The target is a DUF29 family protein from Cytophagales, possibly a single domain of it. Its site combines a helical surface, where charged and nonpolar side chains mix, with a loop near the C-terminus.

Target sequence: MKRNWDELTATSYTDTVAELQATLEEKDYEQVAEGLQTLFSSISQELKRALRSQLSRLMMHIIKWKIQPEKRSGSWAVSILDARENIEEIMAEKPSLNQQYLAEIWEKTFAQATRKAEEETQQSSKLDRLTWQEVFDDEYSILKK

The binder is an antibody Fv, starting from: VH: EVKLLESGPGLVQPSQTLSLTCTVSGFPLSLYAMSWVRQPPGKGLEWIAAIYVEGGTEYNSALKSRLSINRDTSKSQVFLKMNSLQTEDTAIYFCTRGEILRKFAYWGPGTMVTVSS VL: DIQMTQSPPSLSASLGDKVTITCQASQDVSFYLAWYQQKPGKAPRQLIRYISRLDLGTPSRFSGSGSGRDFSFSISNVASEDIASYYCLQSFDGYTFGAGTKLEIK

Computed backbone of the complex, before any changes:
Amino acid sequence: MKRNWDELTATSYTDTVAELQATLEEKDYEQVAEGLQTLFSSISQELKRALRSQLSRLMMHIIKWKIQPEKRSGSWAVSILDARENIEEIMAEKPSLNQQYLAEIWEKTFAQATRKAEEETQQSSKLDRLTWQEVFDDEYSILKK
Amino acid sequence: EVKLLESGPGLVQPSQTLSLTCTVSGFPLSLYAMSWVRQPPGKGLEWIAAIYVEGGTEYNSALKSRLSINRDTSKSQVFLKMNSLQTEDTAIYFCTRGEILRKFAYWGPGTMVTVSS
Amino acid sequence: DIQMTQSPPSLSASLGDKVTITCQASQDVSFYLAWYQQKPGKAPRQLIRYISRLDLGTPSRFSGSGSGRDFSFSISNVASEDIASYYCLQSFDGYTFGAGTKLEIK
Repeated sequence: MKRNWDELTATSYTDTVAELQATLEEKDYEQVAEGLQTLFSSISQELKRALRSQLSRLMMHIIKWKIQPEKRSGSWAVSILDARENIEEIMAEKPSLNQQYLAEIWEKTFAQATRKAEEETQQSSKLDRLTWQEVFDDEYSILKK
Repeated sequence: EVKLLESGPGLVQPSQTLSLTCTVSGFPLSLYAMSWVRQPPGKGLEWIAAIYVEGGTEYNSALKSRLSINRDTSKSQVFLKMNSLQTEDTAIYFCTRGEILRKFAYWGPGTMVTVSS
Repeated sequence: DIQMTQSPPSLSASLGDKVTITCQASQDVSFYLAWYQQKPGKAPRQLIRYISRLDLGTPSRFSGSGSGRDFSFSISNVASEDIASYYCLQSFDGYTFGAGTKLEIK
């Protein structure tokens, strides 16, 4: 029996696992292998989306920090710290999502973060890029250094 | 596979200049920060210098006047130069790759430098 | 520059003990405080970041706490594999390791 593993994984991981178990009971090892591969690919794509989302959030708050210094807050500082930590956790969980991958998505993610920051602040950003140092190393605190 | 390997002169005399090389493989050097850390025999760790992704540098302020860190990303090499050596500079010198959140996750085996007349 | 005063310089513990190591920074280092373990003849390994957050793979018997300038690192239920030197590291402004604490098991 041929299964649509793409449709199953898009709908429910628990249903996908249940169908893999049923397929294994049928001893259809080719379909089990195909379903496992599809499940791994789907989980990998979820981690990629989460990483891009956290990088976009991180960059957006840094852009806001730079273009609205009068509105800097502890909430923005915490958002930057949390996004950095979430990115590290995702990269540790899936090591192939590394700094080379971040470099691949960098410019598109920066453009997205800029649009979000401009929408929230109602200000045009004059920043044409963010550096690695600005995103991951610089301190963003309302407390003096 | 990420690999870091330090090379240096072993024995040097006081007042001479130390030159160390860290040769790396398994990653593009241009995308990672790199640091030098030393450990005198039987003593603790001391960070010396870093070179960052964009090429910026940072030095241990107590040593800064004697230090220079550089890299050649096309050769996958990081360099440390230290002038005016003294016996207190005797240590194992490590290169280490910086990860996000300022973590030192990958280390070379270190190279021993002895400063003695 | 930021100095880190770590104490004690050495500890002797029995299996199952709780041990605590402290670090004091010469100025506020915010959340930029990590703890490293170095086993004899090995490269250092980060165990804890952001004062109290365990790195992936760090056993739950390790913990960190503190704020600002004053930080503590504890091992509950000390095991034989915990024989190592332990270092705090500030990364707020440059990098400064504490002097280290050597843990021995009696």

Binder residues are marked VH or VL and numbered sequentially along each chain. Each variant is compared with the incumbent, the best design so far. All structures and outcomes here are computed, and none has been measured.

Q: What does VL S91H do in CDR-L3?

A: It is predicted to bind better and becomes the incumbent. Serine makes no steady contact, whereas the longer histidine hydrogen-bonds to target E139. The pose also shifts, bringing VH Y52 and VH K103 to target D137, so the gain may extend beyond the new bond.

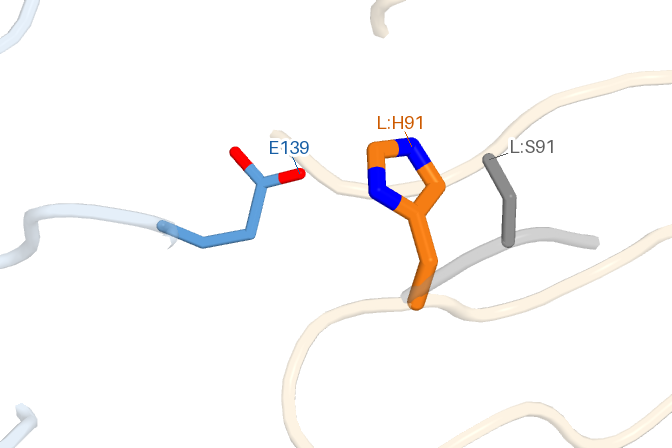
VL S91H near target E139, with the old side chain gray, the new one orange and target residues blue. Dashes in these pictures mark polar contacts in a single prediction; only those that persist from model to model count as bonds in the text.

Q: How does VH Y32D, in CDR-H1, compare?

A: It ranks worse and is dropped. Tyrosine rests against target Q99, and aspartate hydrogen-bonds to it instead. That bond may not repay the loss of the ring's broad surface.

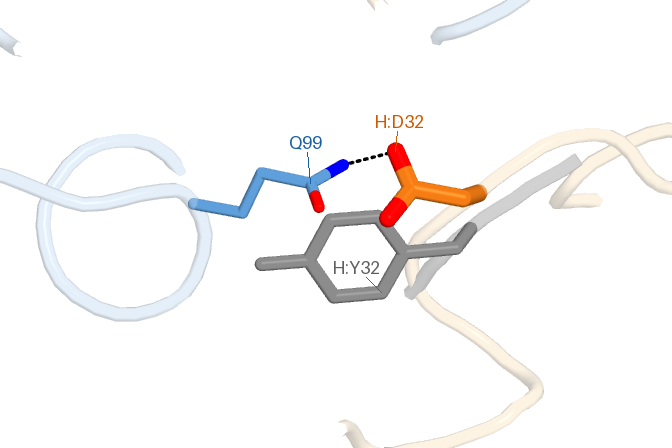
VH Y32D beside target Q99.

Q: What follows from VH L101N in CDR-H3 together with VL H91S?

A: The model finds this variant far less likely to bind. Asparagine trades leucine's contacts with target R84 and E85 for a hydrogen bond to E88, while serine gives up the bond to target E139. The pose shifts, and VH K103 loses target D137 and E139. Undoing the earlier gain probably contributes, but the swaps cannot be separated.

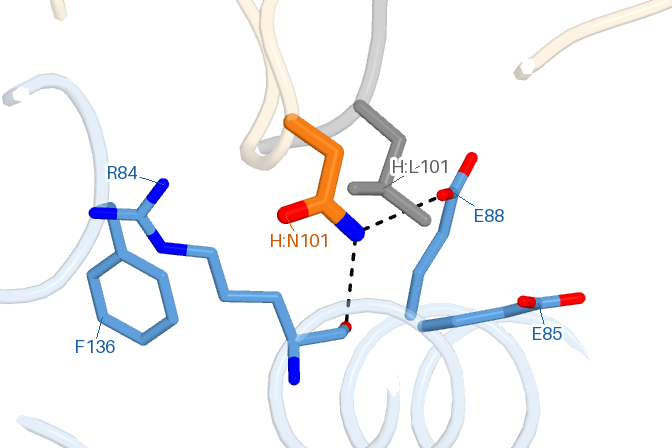
VH L101N with target R84, E85, E88 and F136.

Q: What about the framework swap VL R49Q?

A: The ranking is essentially unchanged, and the incumbent stays. Arginine's salt bridges to target E85 and E88 disappear, and glutamine makes no steady contact. In the shifted pose VH I100 reaches target I87 and E88, which may compensate.

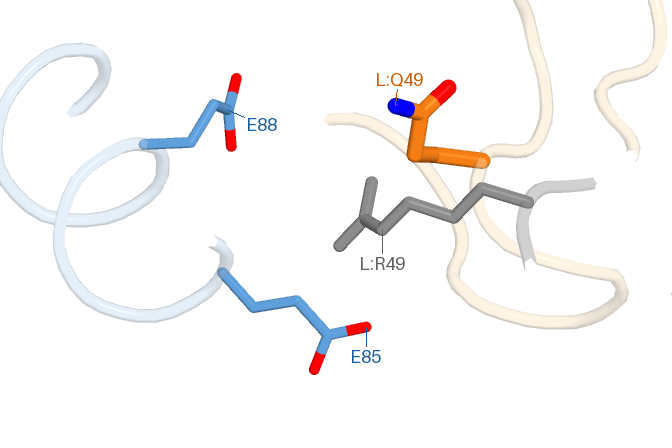
VL R49Q near target E85 and E88.

Q: How does VH L101G fare alongside VL F31L in CDR-L1?

A: The pair is computed to be favorable, and both swaps are carried forward. Glycine gives up leucine's contacts with target R84 and E85 and only grazes E88, while VL L31 keeps the contact with target L81. VH I100 now meets target W132. Removing bulk may let CDR-H3 settle, though neither swap is tested alone.

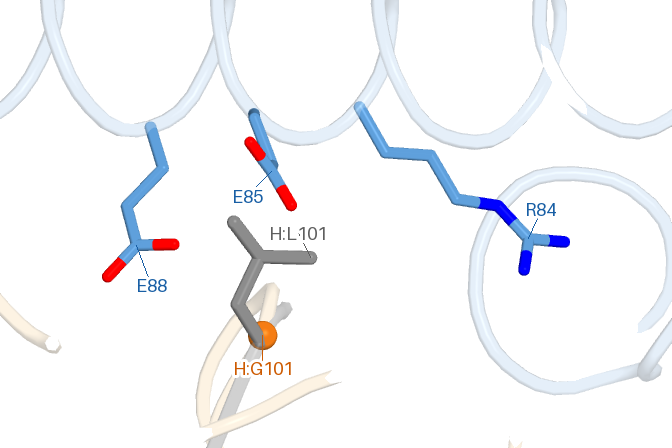
VH L101G with target R84, E85 and E88.

Q: What happens with VL R49H?

A: Predicted binding is far worse, so arginine stays. The shorter, mostly neutral histidine loses the salt bridge to target E88 and scarcely reaches E85, and VL Y32 loses its packing against target Y140. Since glutamine was tolerated in the previous incumbent, lost charge is an incomplete explanation. Ring shape or the changed background may matter.

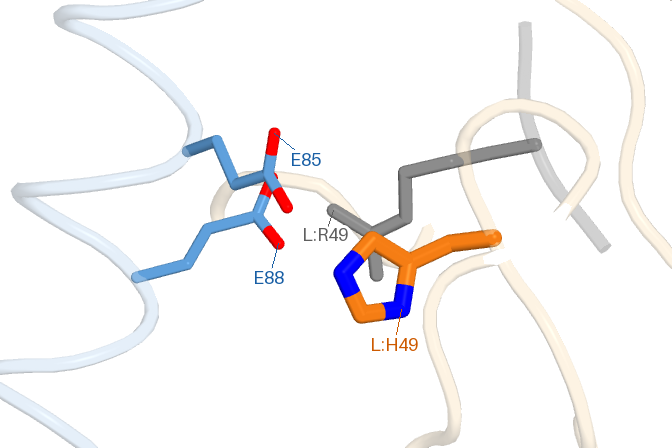
VL R49H near target E85 and E88.

Q: Where does VL L31F with VL H91S rank?

A: It ranks worse and is set aside. Phenylalanine touches target V78 as well as L81, but serine loses the hydrogen bond to target E139, and VL Y32 no longer packs against target Y140. The lost bond is a plausible cause, given the earlier results at VL 91.

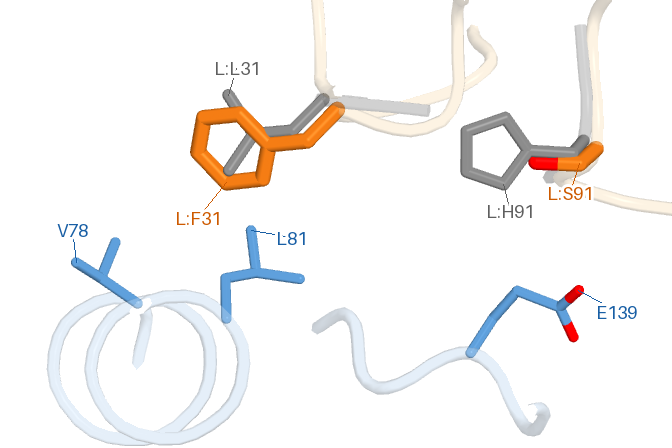
VL L31F and VL H91S with target V78, L81 and E139.

Q: What is the effect of VH A33K in CDR-H1?

A: This variant is more likely to bind, by the model, and takes over as incumbent. Alanine and lysine both only brush target D137, so the contacts do not explain the gain. A positive charge near this acidic stretch may help from a distance.

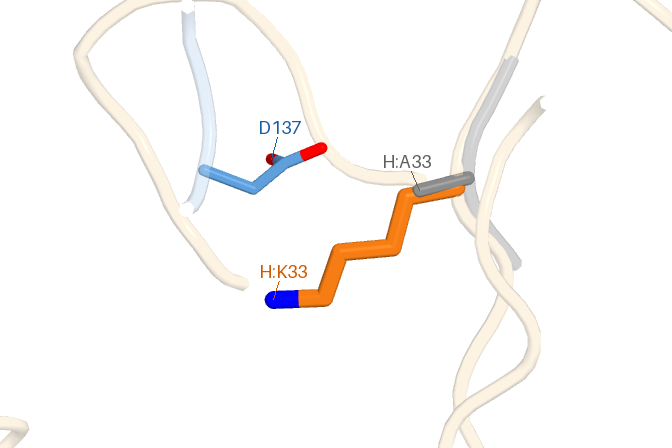
VH A33K near target D137.

Q: How is VL F92I received in CDR-L3?

A: It is computed to be neutral and is not kept. Isoleucine loses phenylalanine's contact with target L143 but retains the packing and backbone hydrogen bond with K144. A backbone bond needs no particular side chain, which may explain the tolerance.

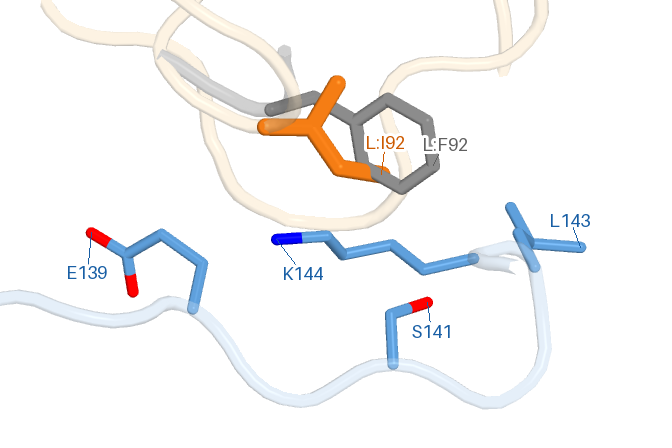
VL F92I with target E139, S141, L143 and K144.

Q: And VL Y50L, in CDR-L2?

A: It ranks level with the incumbent, which stays. Leucine lies against target L81 as tyrosine does, although VL L31 loses its own contact there. A nonpolar surface seems sufficient at VL 50.

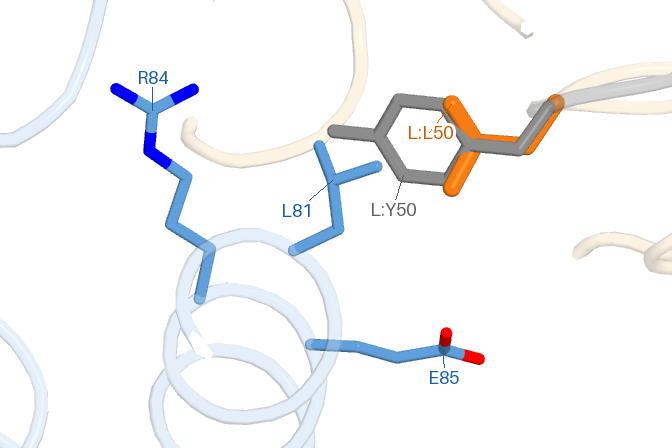
VL Y50L with target L81, R84 and E85.

Q: What does VL Y95K do in CDR-L3?

A: Predicted binding is about the same, and tyrosine remains. Neither side chain makes steady contact with the target, so the added charge apparently finds no partner.

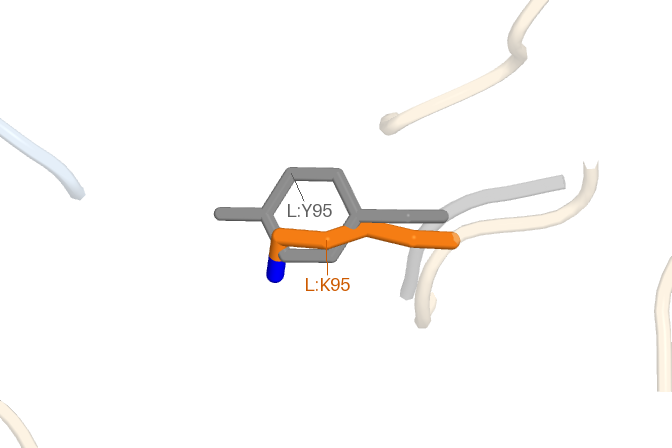
VL Y95K, with no target residue close enough to draw.

Q: How does VH I100S in CDR-H3 perform with VL H91Y?

A: The combination is computed to be strongly unfavorable. Isoleucine nestles among target M91, W132 and F136, while the small, polar serine keeps only F136. Tyrosine touches target E139 without histidine's hydrogen bond, and VH K103 loses its links to target D137 and E139. Either swap could be responsible.

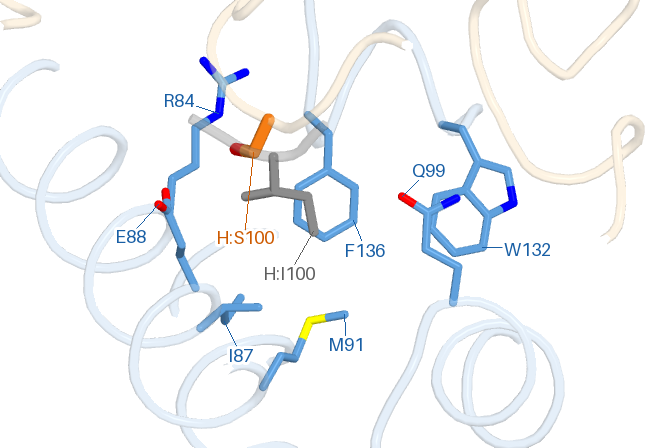
VH I100S with target R84, I87, E88, M91, Q99, W132 and F136.

Q: What comes of VH Y52R in CDR-H2 plus VH I100W?

A: This variant ranks far worse. Arginine keeps tyrosine's contact with target Q133 but loses D137. Tryptophan keeps target M91 and F136 but exchanges W132 for E88, perhaps fitting the nonpolar patch poorly, though its share of the loss is unknown. As in the previous variant, VH K33 gains a salt bridge to target D137 without rescuing the design.

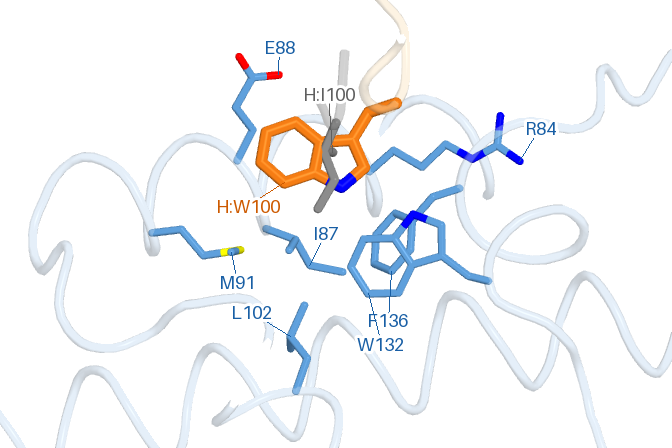
VH I100W with target R84, I87, E88, M91, L102, W132 and F136.

Q: How does VL S30T compare in CDR-L1?

A: The model sees no real difference, so serine stays. Its hydrogen bond to target S141 gives way to a contact between threonine, which has an extra methyl group, and target L143. The exchange appears even.

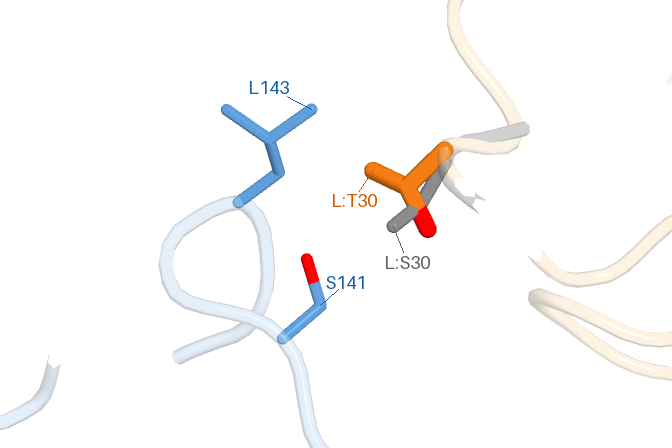
VL S30T with target S141 and L143.

Q: What about VL Y32F in CDR-L1 with VL F92Y?

A: The pair is predicted to bind about as well as the incumbent and is not adopted. Without its hydroxyl, VL 32 loses the hydrogen bond to the target Y140 backbone. It still touches target E139 and Y140 and gains S141, but both it and VL L31 leave target L81. VL Y92 preserves phenylalanine's contacts. The retained rings may be enough.

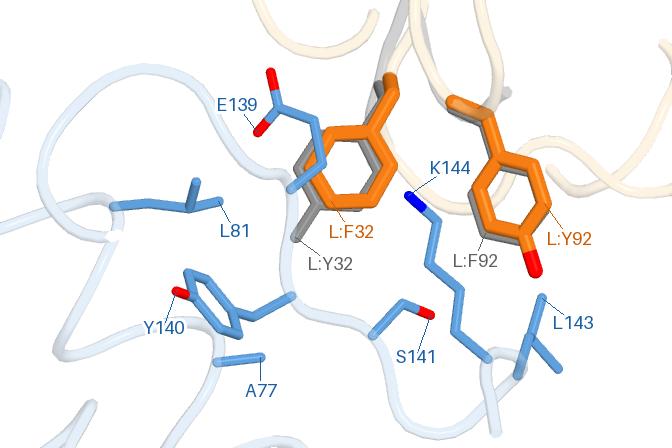
VL Y32F and VL F92Y with target A77, L81, E139, Y140, S141, L143 and K144.

Q: What does VL D28G change in CDR-L1?

A: The ranking holds steady, and the incumbent remains. Glycine loses aspartate's contact with target L143, a pairing of charged and nonpolar side chains that probably contributes little.

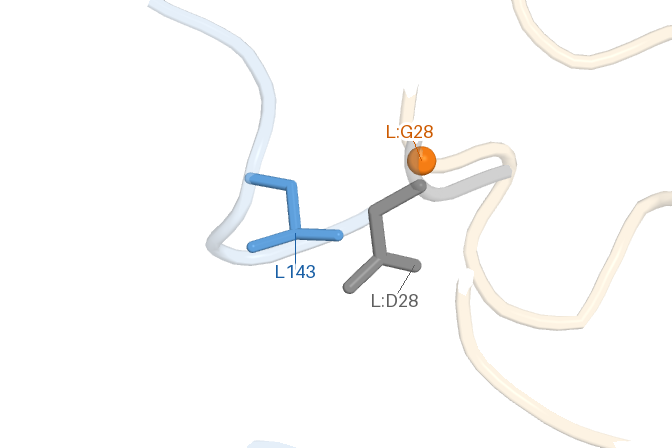
VL D28G near target L143.

The best design overall carries VL S91H, VL F31L, VH L101G and VH A33K. It ranks far better than the start, and its interface is modelled with confidence.

Final sequence: VH: EVKLLESGPGLVQPSQTLSLTCTVSGFPLSLYKMSWVRQPPGKGLEWIAAIYVEGGTEYNSALKSRLSINRDTSKSQVFLKMNSLQTEDTAIYFCTRGEIGRKFAYWGPGTMVTVSS VL: DIQMTQSPPSLSASLGDKVTITCQASQDVSLYLAWYQQKPGKAPRQLIRYISRLDLGTPSRFSGSGSGRDFSFSISNVASEDIASYYCLQHFDGYTFGAGTKLEIK

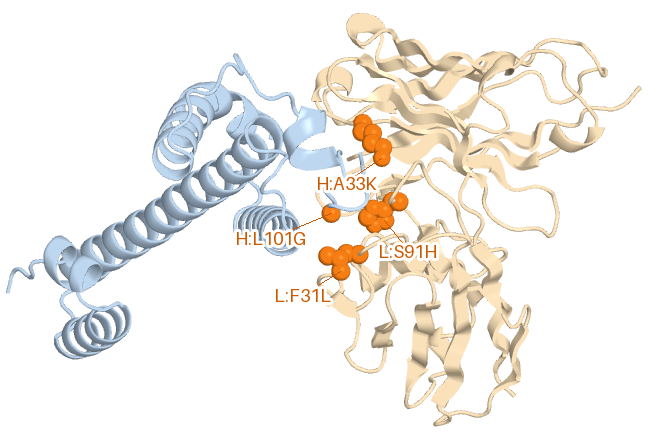
The final complex, with the target pale blue, the binder pale orange and side chains that differ from the start as orange spheres.

For this target, the predictions favor positive or hydrogen-bonding side chains facing the acidic D137 and E139: histidine at VL 91, lysine at VH 33 and, judging from contacts alone, lysine at VH 103. They favor isoleucine at VH 100 against target M91, W132 and F136, with glycine beside it, though these positions were only changed in pairs. Tyrosines at VH 32 and VH 52 cover target Q99 and Q133, while nonpolar surfaces at VL 31 and VL 50 meet target L81. Arginine at VL 49 pairs with target E88 and is the safer choice there. VL 28, 30, 92 and 95 tolerate the swaps tried.

The predictions argue against aspartate at VH 32 and histidine at VL 49, and against combinations that replace VL H91 or VH I100. A new hydrogen bond or salt bridge does not by itself ensure better predicted binding.